TsaE from Cytophagales is a bacterial protein that helps make threonylcarbamoyladenosine, a modified base in tRNA. The site considered here is a patch of beta sheet with the loops and helical turns around it, and the binder is a helical miniprotein of 67 residues.

Target sequence: MKTITCGDIEDLPKAAKEVVSFCRDLPVWIFQGEMGAGKTTLIKAIAKEFGVGDIVSSPSFSIVNEYHNDGGETFYHCDFYRIKEQDEVLEIGVDEYIYSGKYCWLEWAENIPDYLPEEFYLIRISVNENDGREMSIKKF

Starting binder: HILKDMMEYAQTDLGKKYVDYINKMIEIAKNTTDPKKRDRAIRLAELLADIFLFHFDFDQRQKAKRQ

Here is the predicted structure of the unmutated complex.
């Protein structure tokens, strides 16, 4: 388990580098946090560390967004917030993304627990008392 | 009292969803003869328990802000 503290926005690129360094050996990373804690903001910083030049935003209606860097690497950002029953994800082929071997950054992955791989990282972000952020990383 | 508050949270729609999944995974672990399937069920139960506690803690902090 690893803990990362981020006191303000200027610390975010450093925190993203630490997350990438710690988690890079597995493709699937799930992100947990309360609304407003900064899950998508952290994912944007992570994407920037991988060299993604596109504007990264939470996939609202599409559930999955696909991104590329200049090196030709593919990344998936998935948000399962709207999933009411797990099997809904079969219609969009979520198994093609999660089991692709490409990095997959998942929000609300607790809505599809049966589809998670055998090993992944859980990245938790929460707001601390000083309006900073605390991140914890646990391998499952 | 934290145990009472956790039990009340477990009766909410969201709390029930986590508890139901956790119980499903515990049942699978108890009934399966496949060690790999048992290990996966236990790991998923641990994951959902961890997420339950996170959401419970967040819910408690929101209630404290309203008083």
């Amino acid at each position: 388990m690893k803990t990362i503290t981020c006191g303000d926005i200027e610390d975010l690129p450093k925190a993203a580098k630490e997350v990438v360094s710690f988690c890079r050996d597995l493709p699937v990373w799930i992100f947990q946090g309360e609304m407003g804690a900064g899950k998508t903001t952290l994912i944007k910083a992570i994407a920037k560390e991988f060299g993604v030049g596109d504007i990264v935003s939470s996939p609202s209606f599409s559930i999955v967004n696909e991104y590329h860097n200049d090196g030709g690497e593919t990344f998936y950002h998935c948000d399962f917030y709207r999933i009411k029953e797990q099997d809904e994800v079969l219609e969009i082929g979520v198994d093609e993304y999660i089991y692709s071997g490409k990095y997959c950054w998942l929000e609300w992955a607790e809505n599809i627990p049966d589809y998670l791989p055998e090993e992944f990282y859980l990245i938790r972000i929460s707001v601390n008392e000083n309006d900073g952020r605390e991140m914890s990383i646990k391998k499952f | 009292h934290i145990l009472k508050d956790m039990m009340e949270y477990a009766q909410t729609d969201l709390g029930k969803k986590y508890v139901d999944y956790i119980n499903k995974m515990i049942e699978i672990a108890k009934n399966t003869t496949d060690p790999k399937k048992r290990d996966r069920a236990i790991r998923l139960a641990e994951l959902l328990a961890d997420i339950f506690l996170f959401h419970f803690d967040f819910d408690q902090r929101q209630k404290a802000k309203r008083q």

All structures and changes in binding described here are computed, and none has been checked by measurement. Each variant is built on the best design so far, the incumbent, and compared with it.

The first swap is Arg40Tyr, in the binder's third helix, where arginine hydrogen bonds to the backbone of the target's Asp114 and Leu116. The variant's predicted grip on the target loosens sharply, and the model cannot place it with confidence. Arginine can donate hydrogen bonds to several backbone carbonyls at once, an arrangement that tyrosine's hydroxyl probably cannot reproduce.

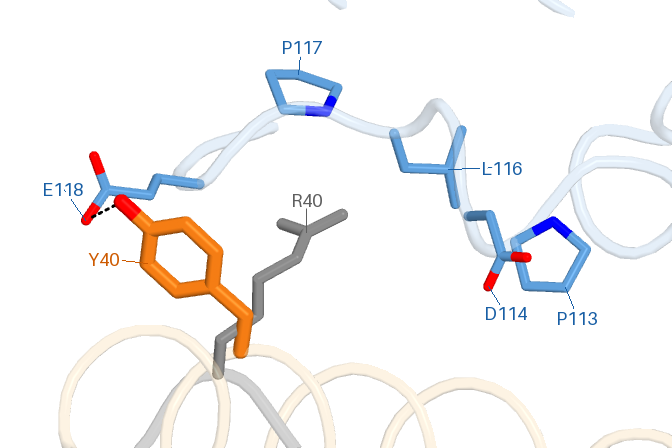
Arg40Tyr, with the old side chain in gray, the new one in orange, and target residues including Asp114 and Leu116 in blue. Dashes in these pictures mark polar contacts in a single prediction; the text counts only contacts that most of the models share.

Arg40Met replaces the same backbone-binding arginine with a flexible, uncharged chain. Predicted binding drops steeply, with no reliable bound structure. Methionine has much of arginine's length but no side-chain hydrogen bond donor, which suggests that the polar tip is what matters. Arg40 stays.

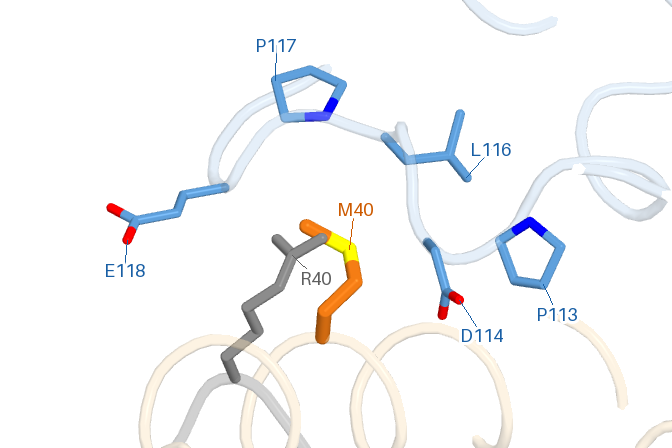
Arg40Met beside the target's Asp114, Leu116 and Pro117.

Farther along the helix, Ile51His changes a residue that rests against the target's Gln32 and Glu110. Grafting it onto the incumbent greatly loosens the modelled grip and leaves the binder's placement uncertain. Although those neighbours are polar, a rigid, polar ring may fit between them less well than an aliphatic chain.

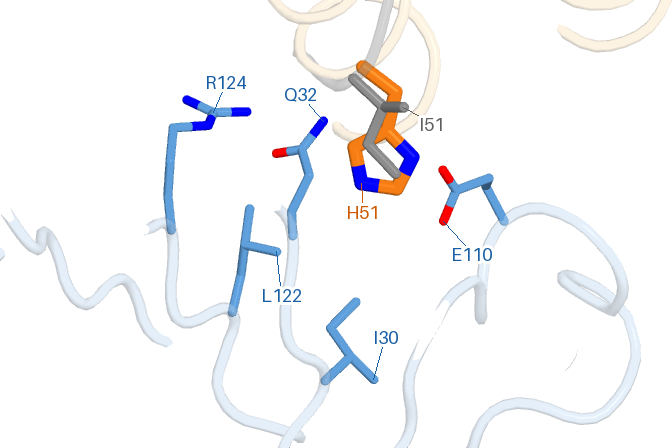
Ile51His, overlaid on the earlier design's pose, near the target's Gln32, Glu110 and Leu122.

Leu47Glu puts a carboxylate where the binder's leucine meets the target's Ile30, Phe120 and Phe140. By the model's reckoning, this variant is a far weaker binder than the incumbent, and no convincing complex emerges. The likely cost is stripping water from a charge to bury it among hydrophobic side chains.

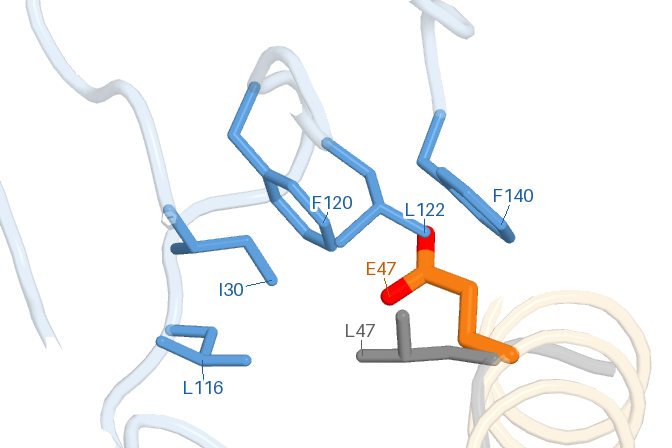
Leu47Glu, overlaid on the earlier design's pose, among the target's Ile30, Phe120 and Phe140.

Tyr21Asn and Arg43Trp come together. Tyr21, in the binder's second helix, lies against the target's Pro113 and Asp114 and hydrogen bonds to the latter, while Arg43 only grazes the target's Glu118 and Phe140. As a result of the pair, much predicted affinity is lost, along with any clear docking position. Either removing one ring or adding a bulky one elsewhere could be responsible.

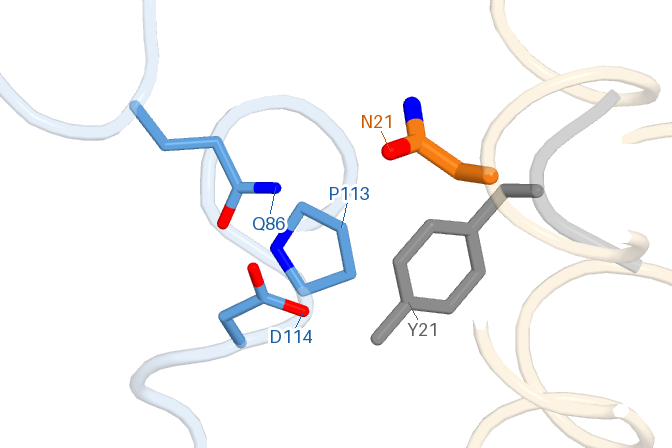
Tyr21Asn with the target's Gln86, Pro113 and Asp114.

Another variant combines Lys17Ala, Arg40Leu, Glu46Asp and Phe58Tyr. In the incumbent, Lys17 hydrogen bonds to the target's Asn111, Arg40 holds its backbone, Glu46 brushes its Phe140 and Phe58 leans on its Glu34. The computed grip loosens severely, and the binder finds no dependable seat. Losing Arg40 is a plausible cause, given the single swaps there, but the four effects cannot be separated.

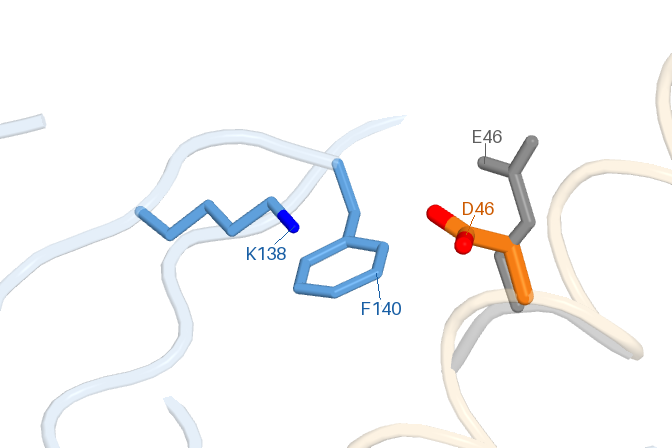
Glu46Asp, overlaid on the earlier design's pose, near the target's Lys138 and Phe140.

Tyr21Phe keeps the ring that covers the target's Pro113 and removes the hydroxyl that bonds to its Asp114. Predicted binding drops, and the bound arrangement becomes uncertain. The hydroxyl seems to help position the starting design, which is still the incumbent.

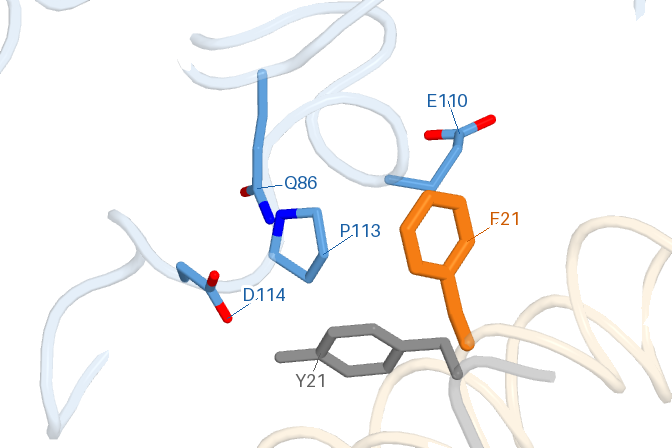
Tyr21Phe near the target's Glu110, Pro113 and Asp114.

Leu47Phe returns to the leucine facing the target's Ile30, Phe120 and Phe140. Grafting it onto the incumbent improves the predicted grip, and the swap is carried forward. The ring keeps those partners and also reaches the target's Glu110, Leu116 and Leu122, probably filling the hydrophobic patch more completely. The binder's Leu44 settles against the target's Leu116 and Phe120, and its Tyr18 bonds to the target's Asn111, although its Tyr21 lets go of Asp114.

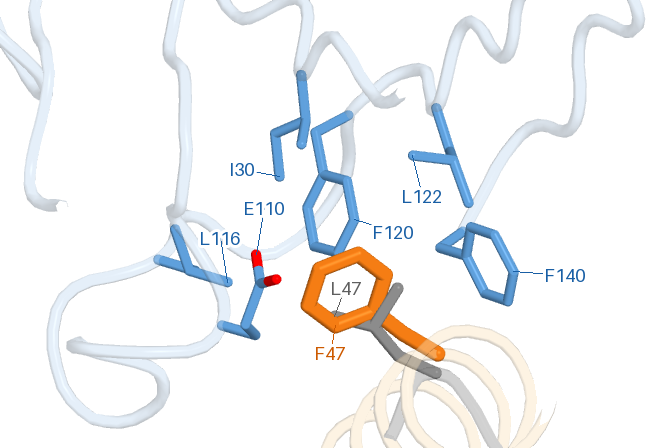
Leu47Phe among the target's Ile30, Leu116, Phe120, Leu122 and Phe140.

Arg43Tyr and Arg61His exchange two binder arginines for rings. Arg43 now bonds to the backbone of the target's Glu118 and touches its Phe140, while Arg61 forms a salt bridge with its Glu34. With both swaps, the model rates the variant a much weaker binder and cannot settle on a complex. Lost polar contacts or awkward ring shapes may explain this, but neither swap is tested alone.

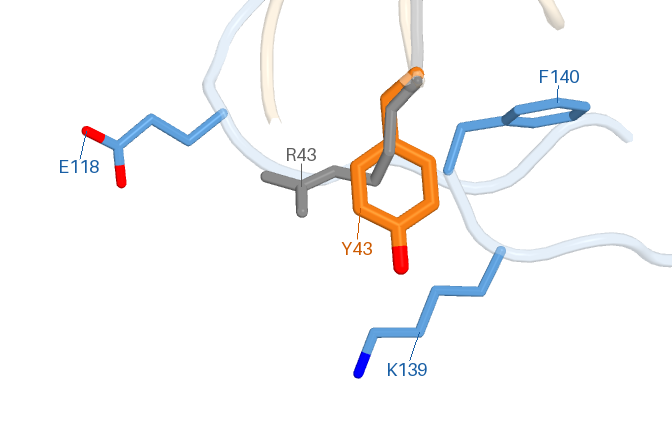
Arg43Tyr, overlaid on the earlier design's pose, beside the target's Glu118 and Phe140.

Leu48Met alters a binder residue lying against the target's Glu110 and Pro113. As a result, predicted affinity is gained, and this variant becomes the incumbent. Methionine itself touches only Glu110, so its own contacts do not explain the gain. Elsewhere, the binder's Tyr21 regains its bond to Asp114 and Arg40 adds one to the backbone of the target's Pro117. In exchange, the binder's Tyr18, Lys24 and Leu44 lose their holds on the target's Asn111, Asp114 and Leu116, respectively.

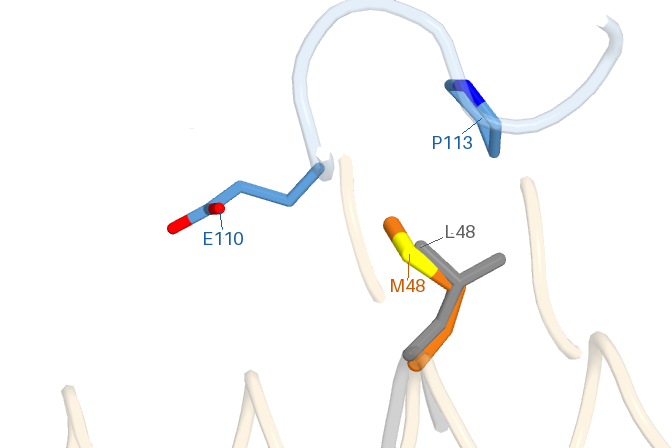
Leu48Met with the target's Glu110 and Pro113.

Tyr21Met removes both the ring that lies on the target's Pro113 and Asp114 and the hydroxyl bonded to Asp114. The modelled grip loosens, so tyrosine stays. Methionine retains only Pro113, and Arg40 loses its bond to Pro117. The binder's Lys24 gains a salt bridge to Asp114 and its Leu44 meets the target's Phe120, but these apparently cannot make up for the aromatic side chain.

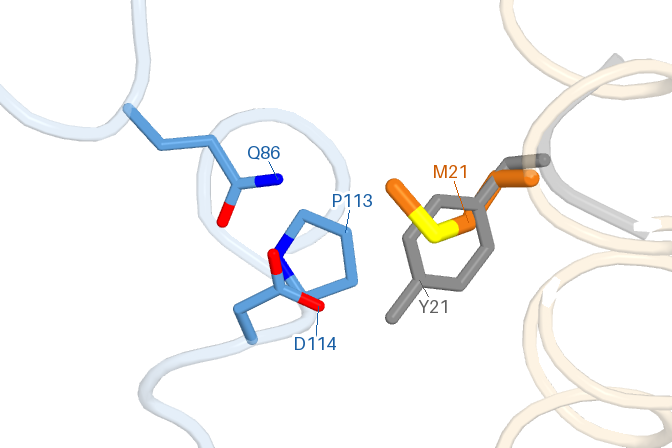
Tyr21Met near the target's Gln86, Pro113 and Asp114.

Arg43Met, Ile51Met, Phe54Ala and Phe58Tyr all fall along the third helix. Beforehand, Arg43 bonds to the backbone of the target's Glu118, Ile51 touches its Glu110, Phe54 covers its Gln32, Gly33, Glu34 and Arg124, and Phe58 also meets Glu34. Predicted binding rises, and all four swaps are kept.

Met43 lies on the target's Phe120 and Phe140, and Met51 spans its Gln32, Glu110 and Leu122. Ala54 makes only glancing contact, while Tyr58 stays on Glu34. The binder's Phe47 picks up the target's Ala109 and Glu110, and its Glu46 pairs with the target's Lys138 as its Asp50 parts from the target's Arg124. Flexible methionines may mould to the sheet well enough to offset the missing ring, though no single swap can claim the credit.

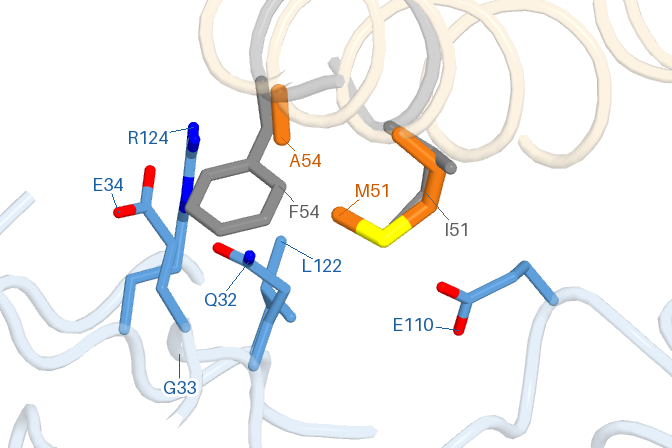
Phe54Ala and Ile51Met with the target's Gln32, Glu34, Glu110, Leu122 and Arg124.

Arg40Ser and Leu44Phe shrink one binder residue and enlarge another. Arg40 bonds to the target's backbone at Asp114, Leu116 and Pro117, while Leu44 just skims its Pro113 and Leu116. Grafting the pair onto the incumbent drastically loosens the computed grip, leaving no trustworthy pose. Serine is probably too short to replace arginine's bonds, and the new ring may also crowd the loop.

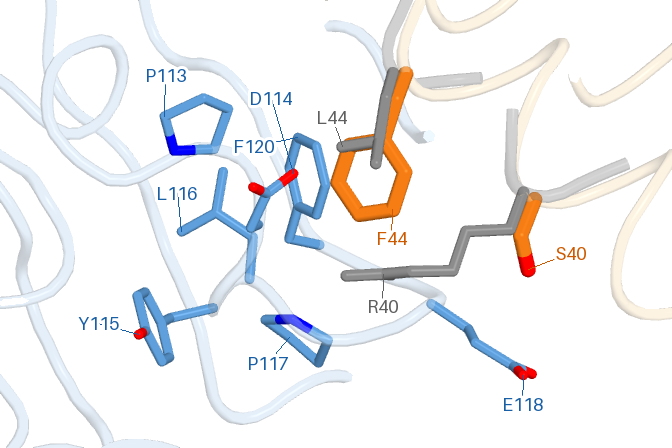
Arg40Ser and Leu44Phe along the target's Pro113 to Glu118.

Phe47Thr comes with Ala54Glu. The binder's Phe47 fills the patch around the target's Ile30, Phe120 and Phe140, whereas Ala54 scarcely reaches the target's Gln32 and Arg124. By the model's reckoning this is a far weaker binder, with no well-defined placement. A small, polar threonine likely leaves the patch unfilled, though the added charge could contribute too.

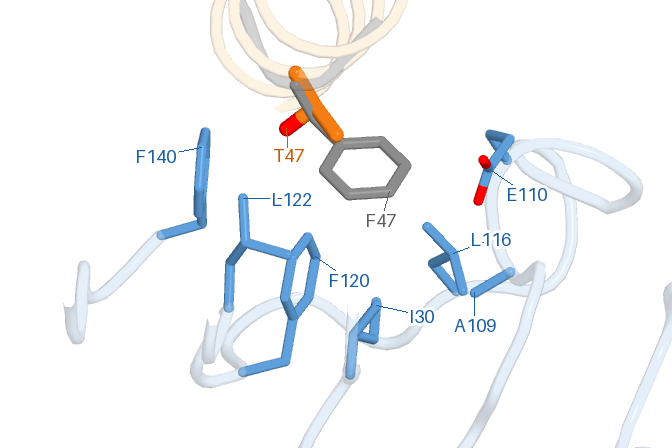
Phe47Thr, overlaid on the earlier design's pose, among the target's Ile30, Phe120, Leu122 and Phe140.

Tyr18Ile and Lys36Arg change a binder tyrosine that touches the target's Glu110 and a lysine with no lasting partner on the target. Predicted affinity is gained, and both join the incumbent. Arg36 forms a salt bridge with the target's Glu118, while Ile18 makes no consistent contact. The binder's Leu14 and Ala54 now rest on the target's Trp108 and Gln32, respectively. The new charge pair, closer seating without the tyrosine, or both could account for the gain.

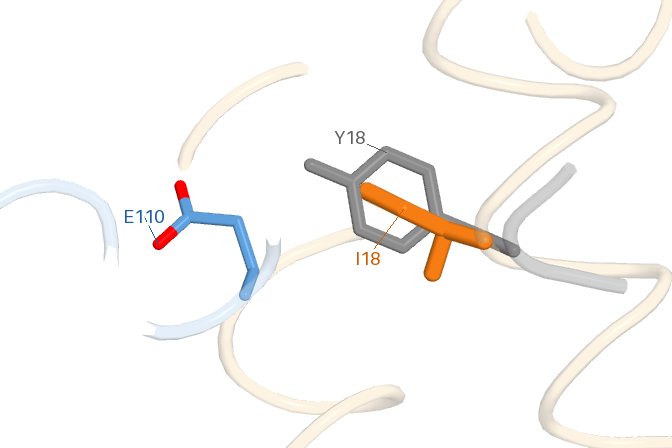
Tyr18Ile with the target's Glu110.

Tyr21Phe reappears, now with Met43Thr. Tyr21 still lies on the target's Pro113 and bonds to its Asp114, and Met43 covers its Phe120 and Phe140. The predicted grip neither tightens nor loosens appreciably, so the incumbent stands. Phe21 keeps the packing without the hydrogen bond, Thr43 retains only Phe140, and the binder's Lys24 pairs with Asp114. With both the ring and that salt bridge present, the hydroxyl may matter less than it does in the starting design, although the second swap clouds the comparison.

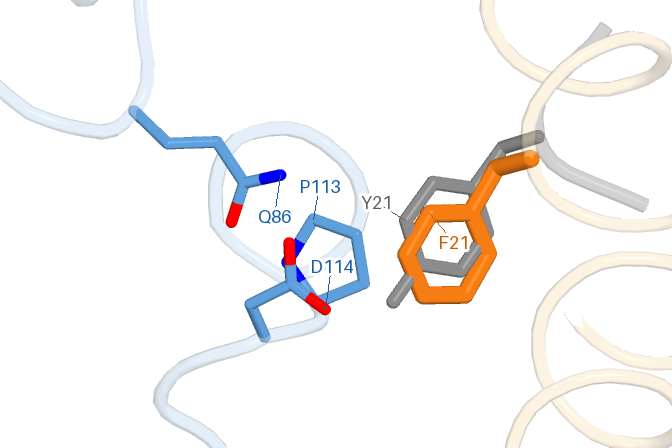
Tyr21Phe beside the target's Gln86, Pro113 and Asp114.

The best design overall carries Tyr18Ile, Lys36Arg, Arg43Met, Leu47Phe, Leu48Met, Ile51Met, Phe54Ala and Phe58Tyr. It is predicted to bind far better than the start, with a confidently modelled interface.

Final binder: HILKDMMEYAQTDLGKKIVDYINKMIEIAKNTTDPRKRDRAIMLAEFMADMFLAHFDYDQRQKAKRQ

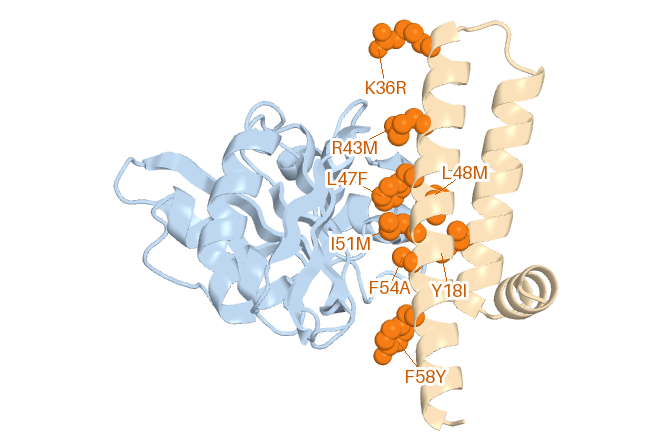
The whole final complex, with the target in pale blue, the binder in pale orange and the side chains that differ from the start as orange spheres.

Against this target, the predictions favor a hydrophobic centre on the binder's third helix with polar anchors around it. Position 47 does best with phenylalanine over the target's Ile30, Phe120, Leu122 and Phe140, flanked in the best design by methionines at 43, 48 and 51. Position 40 calls for arginine to hold the target's backbone, since every variant without it fares far worse. Position 21 prefers an aromatic ring on the target's Pro113, with tyrosine the safer choice.

At the rim, the favored design matches charges: the binder's Arg36 and Arg61 meet the target's Glu118 and Glu34, and its Glu46 and Asp50 meet the target's Lys138, though none of these pairs is tested alone. The predictions argue against a charged or small polar residue at 47, histidine at 51, a nonaromatic residue at 21, and giving up Arg40.